# Fitting a minibinder to the edge of Peptidase M15A

An exposed protein edge asks for several kinds of chemistry at once: backbone groups need hydrogen-bond partners, greasy side chains need cover, and charges need suitable neighbors. This site on Peptidase M15A from Bacillota combined an N-terminal loop, a strand and nearby helices.

Target sequence: MNNIQISKNFKLKEFQCGDGGYQVRLDSQVLKKLQELREQTGRPVLINSGYRTPSYNQQVGGSPRSQHLLGKAADIMVPGMELESLARVAEGIGFGGIGIYRTFIHVDVRSEKVRWKG

The starting point was an 83-residue minibinder that faced the site with its first helix and second strand.

Starting binder: DEVEFKNEEELIEEAVKGLQRIISKYWGKFANGTLTPEDLKEMRKAMRELIKELRKKGKPVKLRFFIDEDGNTFSITVKIIVA

All structures here were generated by a model, and effects on binding were predicted from them rather than measured. Each round altered the working design, the best binder so far, and was compared with it.

## Round 1: F30H and A31Q

In the binder's helix, F30 rested on target S28 and L31, while A31 grazed those residues and K32. The changes were predicted to destabilize the complex and were dropped. No reliable pose emerged, perhaps because polar side chains covered the leucine poorly.

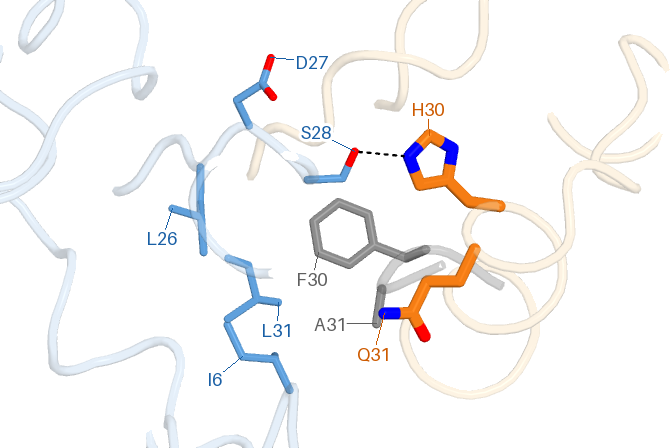
F30H and A31Q near target S28 and L31, with old side chains gray, new ones orange and target residues blue. In every panel, a dashed line is a polar contact in that particular model; the text goes by what most predictions agree on, which may be fewer bonds.

## Round 2: F30L and A31N

The same binder positions, facing target S28 and L31, became leucine and asparagine. This variant was expected to be a weaker binder and was discarded. Its placement was uncertain, so keeping position 30 greasy was apparently insufficient in this pairing.

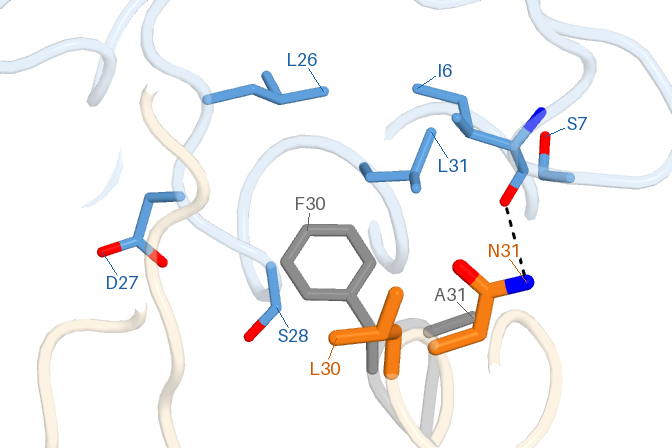
F30L and A31N near target S28 and L31.

## Round 3: F30Y

This change added only a hydroxyl to the ring lying on target S28 and L31. The modelled interface deteriorated, and F30 stayed. Again there was no dependable pose; the spot may favor phenylalanine's particular shape and nonpolar tip.

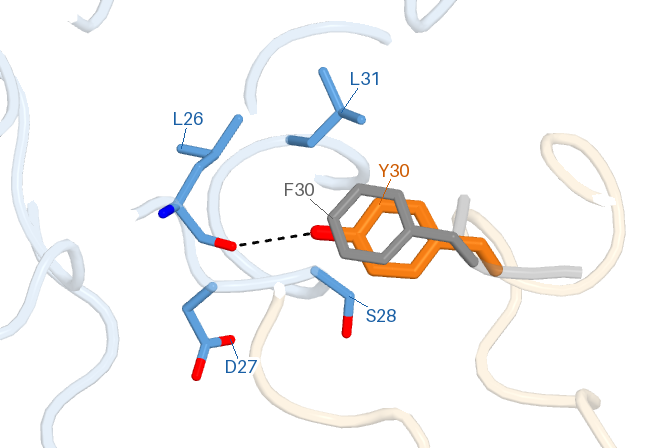
F30Y beside target L26, D27, S28 and L31.

## Round 4: V16Q and F74W

Binder V16, in the helix, brushed target M1, and F74, in the strand, brushed target L26. Predicted binding was essentially unchanged, so neither change was kept. Q16 packed against M1, W74 made a backbone hydrogen bond with L26, and binder Q20 reached target Q5, all without evident benefit.

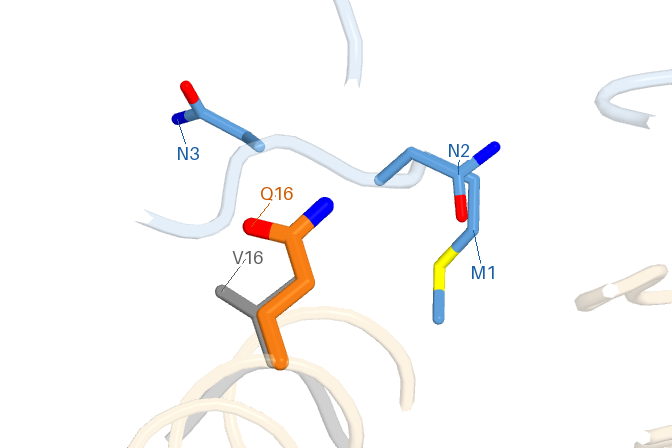
V16Q near target M1, N2 and N3, with the old binder laid onto the new pose.

## Round 5: F66V and F74N

Binder F66, in the first strand, had no consistent target contact, and F74 only skimmed target L26. The pair was expected to reduce affinity and was set aside. The model found no convincing pose. Losing both aromatic rings may have loosened the binder's own fold.

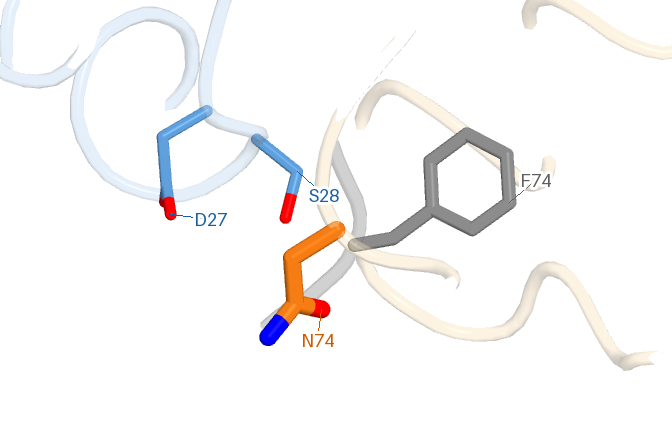
F74N near target D27 and S28.

## Round 6: E13P and S75P

The binder's helical E13 lay against target M1, and its strand residue S75 grazed target R25. The variant was predicted to bind more weakly and went no further. It could not be placed reliably, plausibly because proline lacks the backbone NH that helices and strands use.

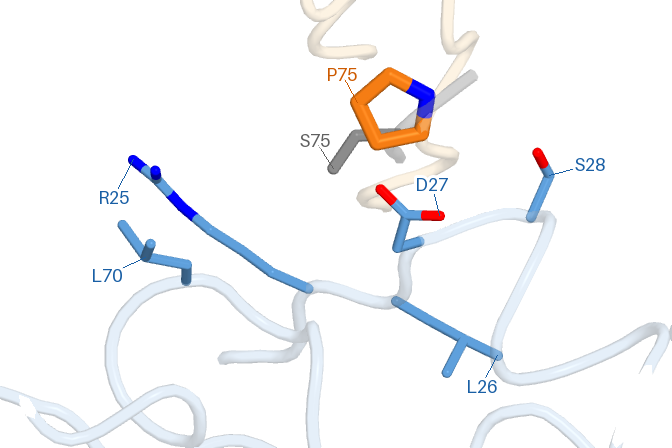
S75P near target R25, L26 and L70.

## Round 7: S75G and I76E

These neighbors in the binder's strand lightly touched target R25 and V24, respectively. The changes were predicted to destabilize the complex and were abandoned. The pose was doubtful: glycine may have slackened the strand, and glutamate would put a charge beside a greasy valine.

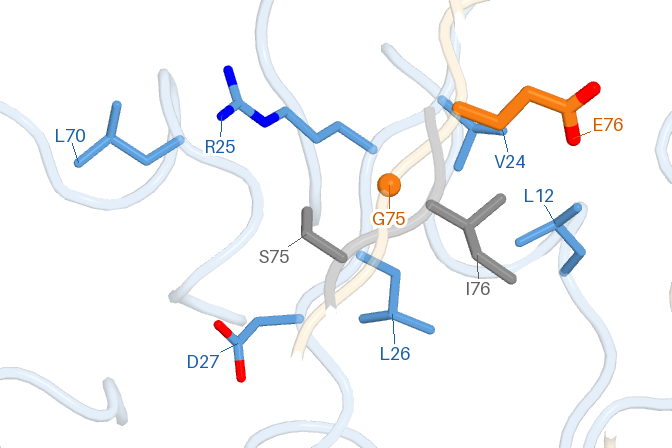
S75G and I76E near target V24 and R25, with the variant laid onto the earlier design's pose.

## Round 8: V16N

Binder V16 still had only a glancing contact with target M1. Asparagine was expected to enhance affinity and entered the working design. It packed on M1 and hydrogen-bonded to the backbone of target N2. Its short amide probably suited that distance, since the longer glutamine in round 4 had made no such bond.

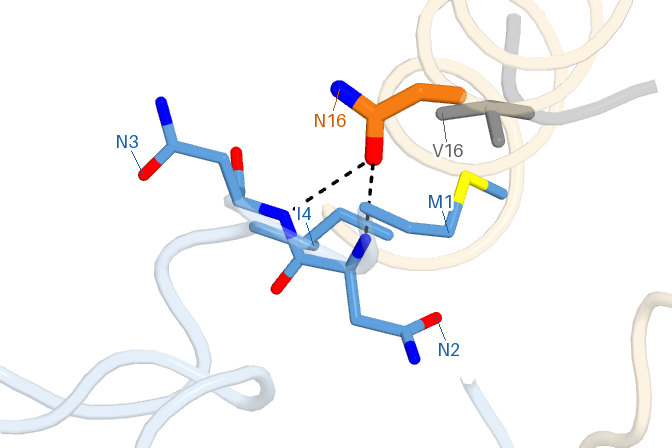
V16N beside target M1, N2, N3 and I4.

## Round 9: A15T and T73Q

In the binder, helical A15 barely reached target M1, and strand residue T73 hydrogen-bonded to target D27. The modelled interface improved, and both changes were carried forward.

T15 packed on M1. Q73 lay across target R25, L26 and D27, hydrogen-bonding to R25 and the backbone of L70. Binder V78 also gained a backbone bond with target Y22, while binder F30 and I80 met target L26 and Y22, respectively. Glutamine's reach may have helped seat the strand, though either change could have contributed.

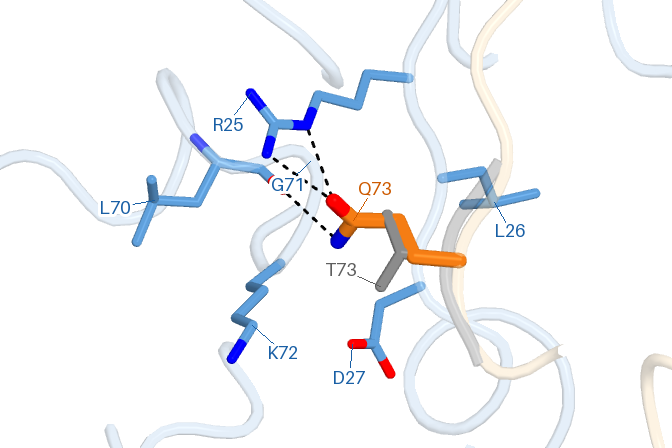
T73Q among target R25, L26, D27 and L70.

## Round 10: I12P and T77N

Binder I12 packed from the helix onto target M1, and T77 from the strand onto target Q23. The result was expected to be a much weaker binder and was rejected. N77 still touched Q23, but P12 had no stable contact. Binder V78 lost its backbone bond, and Q73 its packing on target R25. Proline may have distorted the helix, although it was not tested alone.

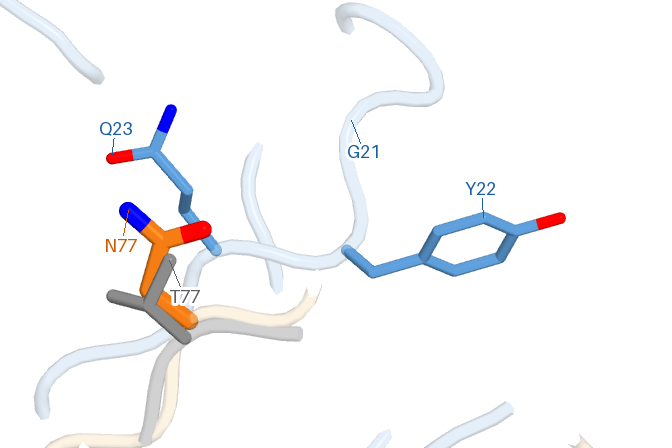
T77N near target G21, Y22 and Q23.

## Round 11: Q73D and V78Y

Binder Q73 spanned target R25 through D27 and bonded to L70, while V78 touched target M1 and paired with the Y22 backbone. The changes were expected to reduce affinity and were not retained. D73 formed a salt bridge with R25, and Y78 hydrogen-bonded to target N2. These gains apparently failed to offset the loss of glutamine's broader contacts and the backbone bond to Y22.

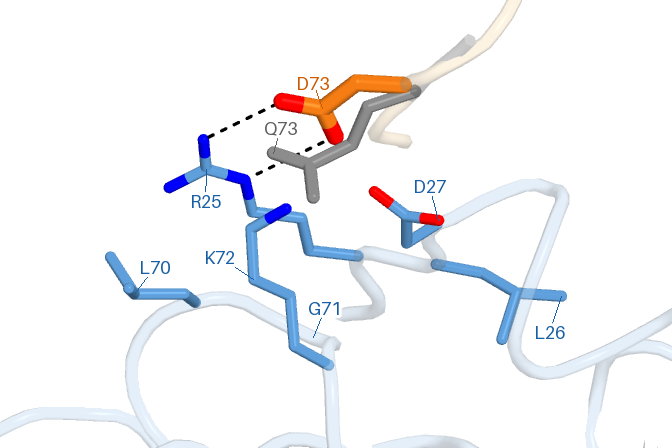
Q73D among target R25, D27 and L70.

## Round 12: Q73N and I80M

Binder Q73 again started against target R25 through D27 and L70, with I80 resting on target Y22. Predicted affinity held about level, and the working design stood. N73 hydrogen-bonded to R25, D27 and the L70 backbone, suggesting that a shorter neutral amide could serve. M80 drifted off Y22 and binder V78 lost its backbone bond, at no clear net cost.

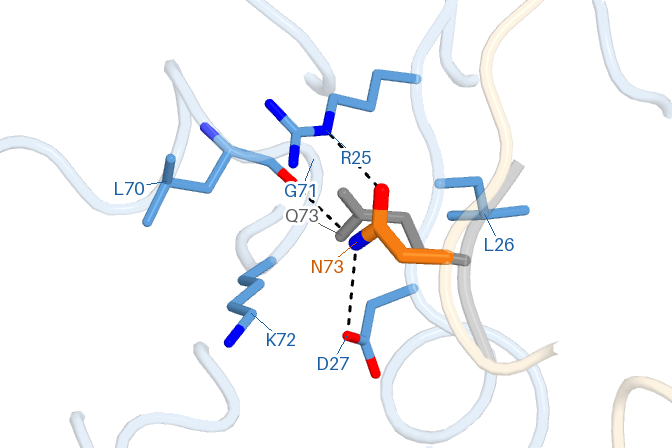
Q73N among target R25, D27 and L70.

## Round 13: W27A and F74I

The binder's helical W27 covered target Q5 through K8. Its F74 packed on target L12 and L26 and paired with the L26 backbone. The variant was predicted to bind more tightly and became the working design.

A27 touched only target I6, while I74 kept both packing and pairing with L26. Binder N16 gained a bond to the backbone of target N3, F30 reached target I6, and I76 packed on target V24. Other contacts were lost, including binder L19 on target I4. Trimming bulk may have let the surfaces settle together differently.

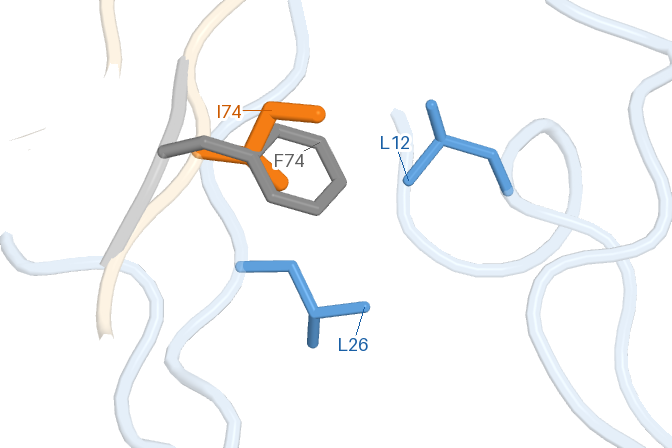
F74I beside target L12 and L26.

## Round 14: A27V and A31E

These alanines in the binder's helix touched target I6 and L31, respectively. The modelled interface was neither clearly better nor worse, and both alanines remained. V27 kept the I6 contact, and E31 extended to target K32 and Q35. That added contact may have been too solvent-exposed to matter.

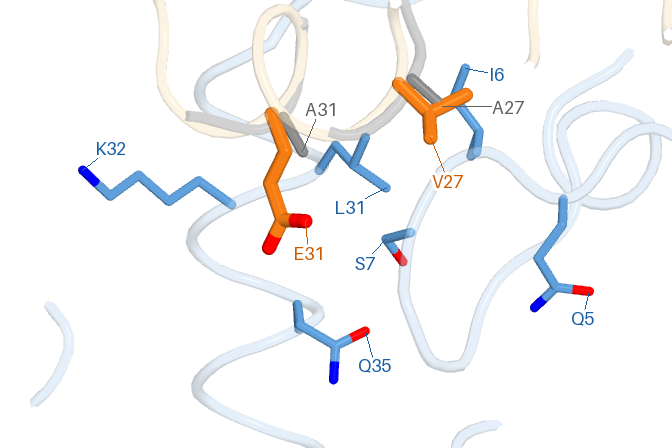
A27V and A31E near target I6, L31, K32 and Q35.

## Round 15: Q73R and I76A

Binder Q73 now hydrogen-bonded to target R25 and D27, and I76 both packed on target V24 and paired with its backbone. The changes were predicted to destabilize the complex severely and were discarded. R73 brought positive charge close to R25, while A76 kept the backbone bond but lost the packing. Binder I74 also stopped packing on target L26. Repulsion and lost nonpolar cover were both plausible causes.

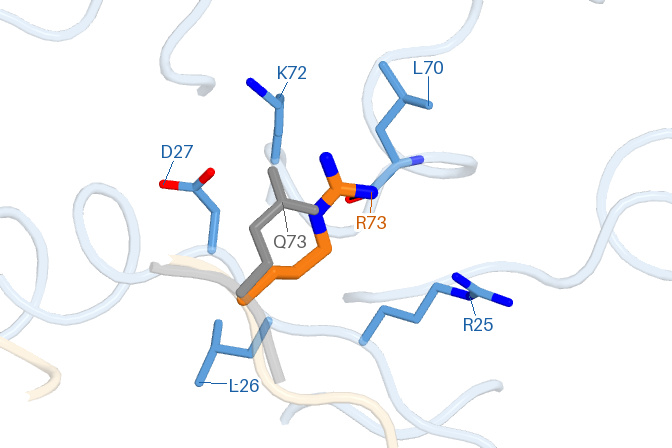
Q73R near target R25, D27 and L70.

## Round 16: I12L and I76Y

Binder I12 sat on target M1, and I76 on target V24. This variant was expected to bind far more weakly and was dropped. L12 shifted to target Y22. Y76 kept its V24 contacts and hydrogen-bonded to target N2, but binder I74 lost its packing on target L26. The large ring may have crowded the strand.

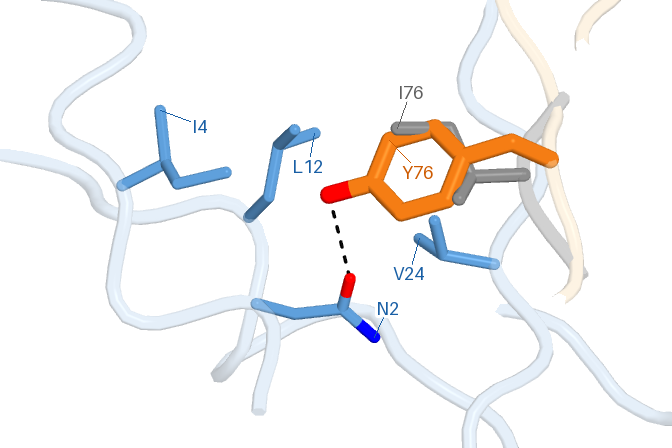
I76Y among target N2, I4, L12 and V24.

## Round 17: I12L and T77S

Binder I12 again began on target M1, with T77 against target Q23. The pair was predicted to stabilize the complex and was adopted. Binder L12 now covered both M1 and target Y22, while S77 only brushed Y22 and Q23. Leucine's broader contact may have helped. Its presence here also pointed to I76Y as the likelier problem in round 16, though neither round isolated it.

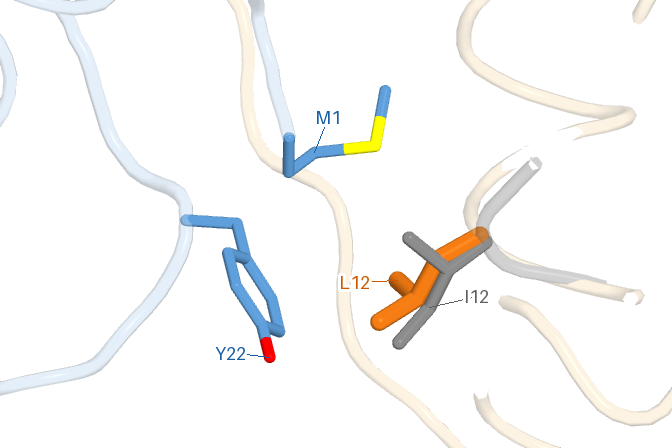
I12L beside target M1 and Y22.

## The resulting design

Round 17 gave the best design overall, carrying I12L, A15T, V16N, W27A, T73Q, F74I and T77S. It was predicted to bind far more tightly than the starting binder, with a confidently modelled interface.

Final binder: DEVEFKNEEELLEETNKGLQRIISKYAGKFANGTLTPEDLKEMRKAMRELIKELRKKGKPVKLRFFIDEDGNQISISVKIIVA

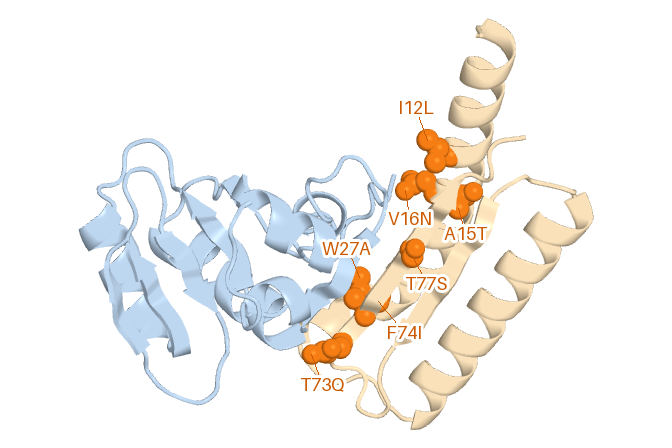
The final complex, with the target pale blue, the binder pale orange and side chains that differ from the start as orange spheres.

## What this target wants

The predictions favored a helix covering the target's nonpolar residues. Binder L12 and T15 covered target M1, with N16 placing a short amide against the N2 and N3 backbone. Binder L19, Q20 and I23 surrounded target I4. A small residue sufficed at binder position 27, and F30 spanned target I6, L26, S28 and L31.

They also favored backbone pairing, with binder N72, I74, I76 and V78 meeting target S28, L26, V24 and Y22, respectively. Branched nonpolar side chains suited binder positions 74, 76 and 78, and a neutral amide suited position 73, beside target R25 and D27.

Variants with proline in the helix or strand, a charge at binder position 73, or replacements for F30 or I76 all fared worse in the predictions. Of those changes, only F30Y was tested alone, so the rest are cautions drawn from pairs.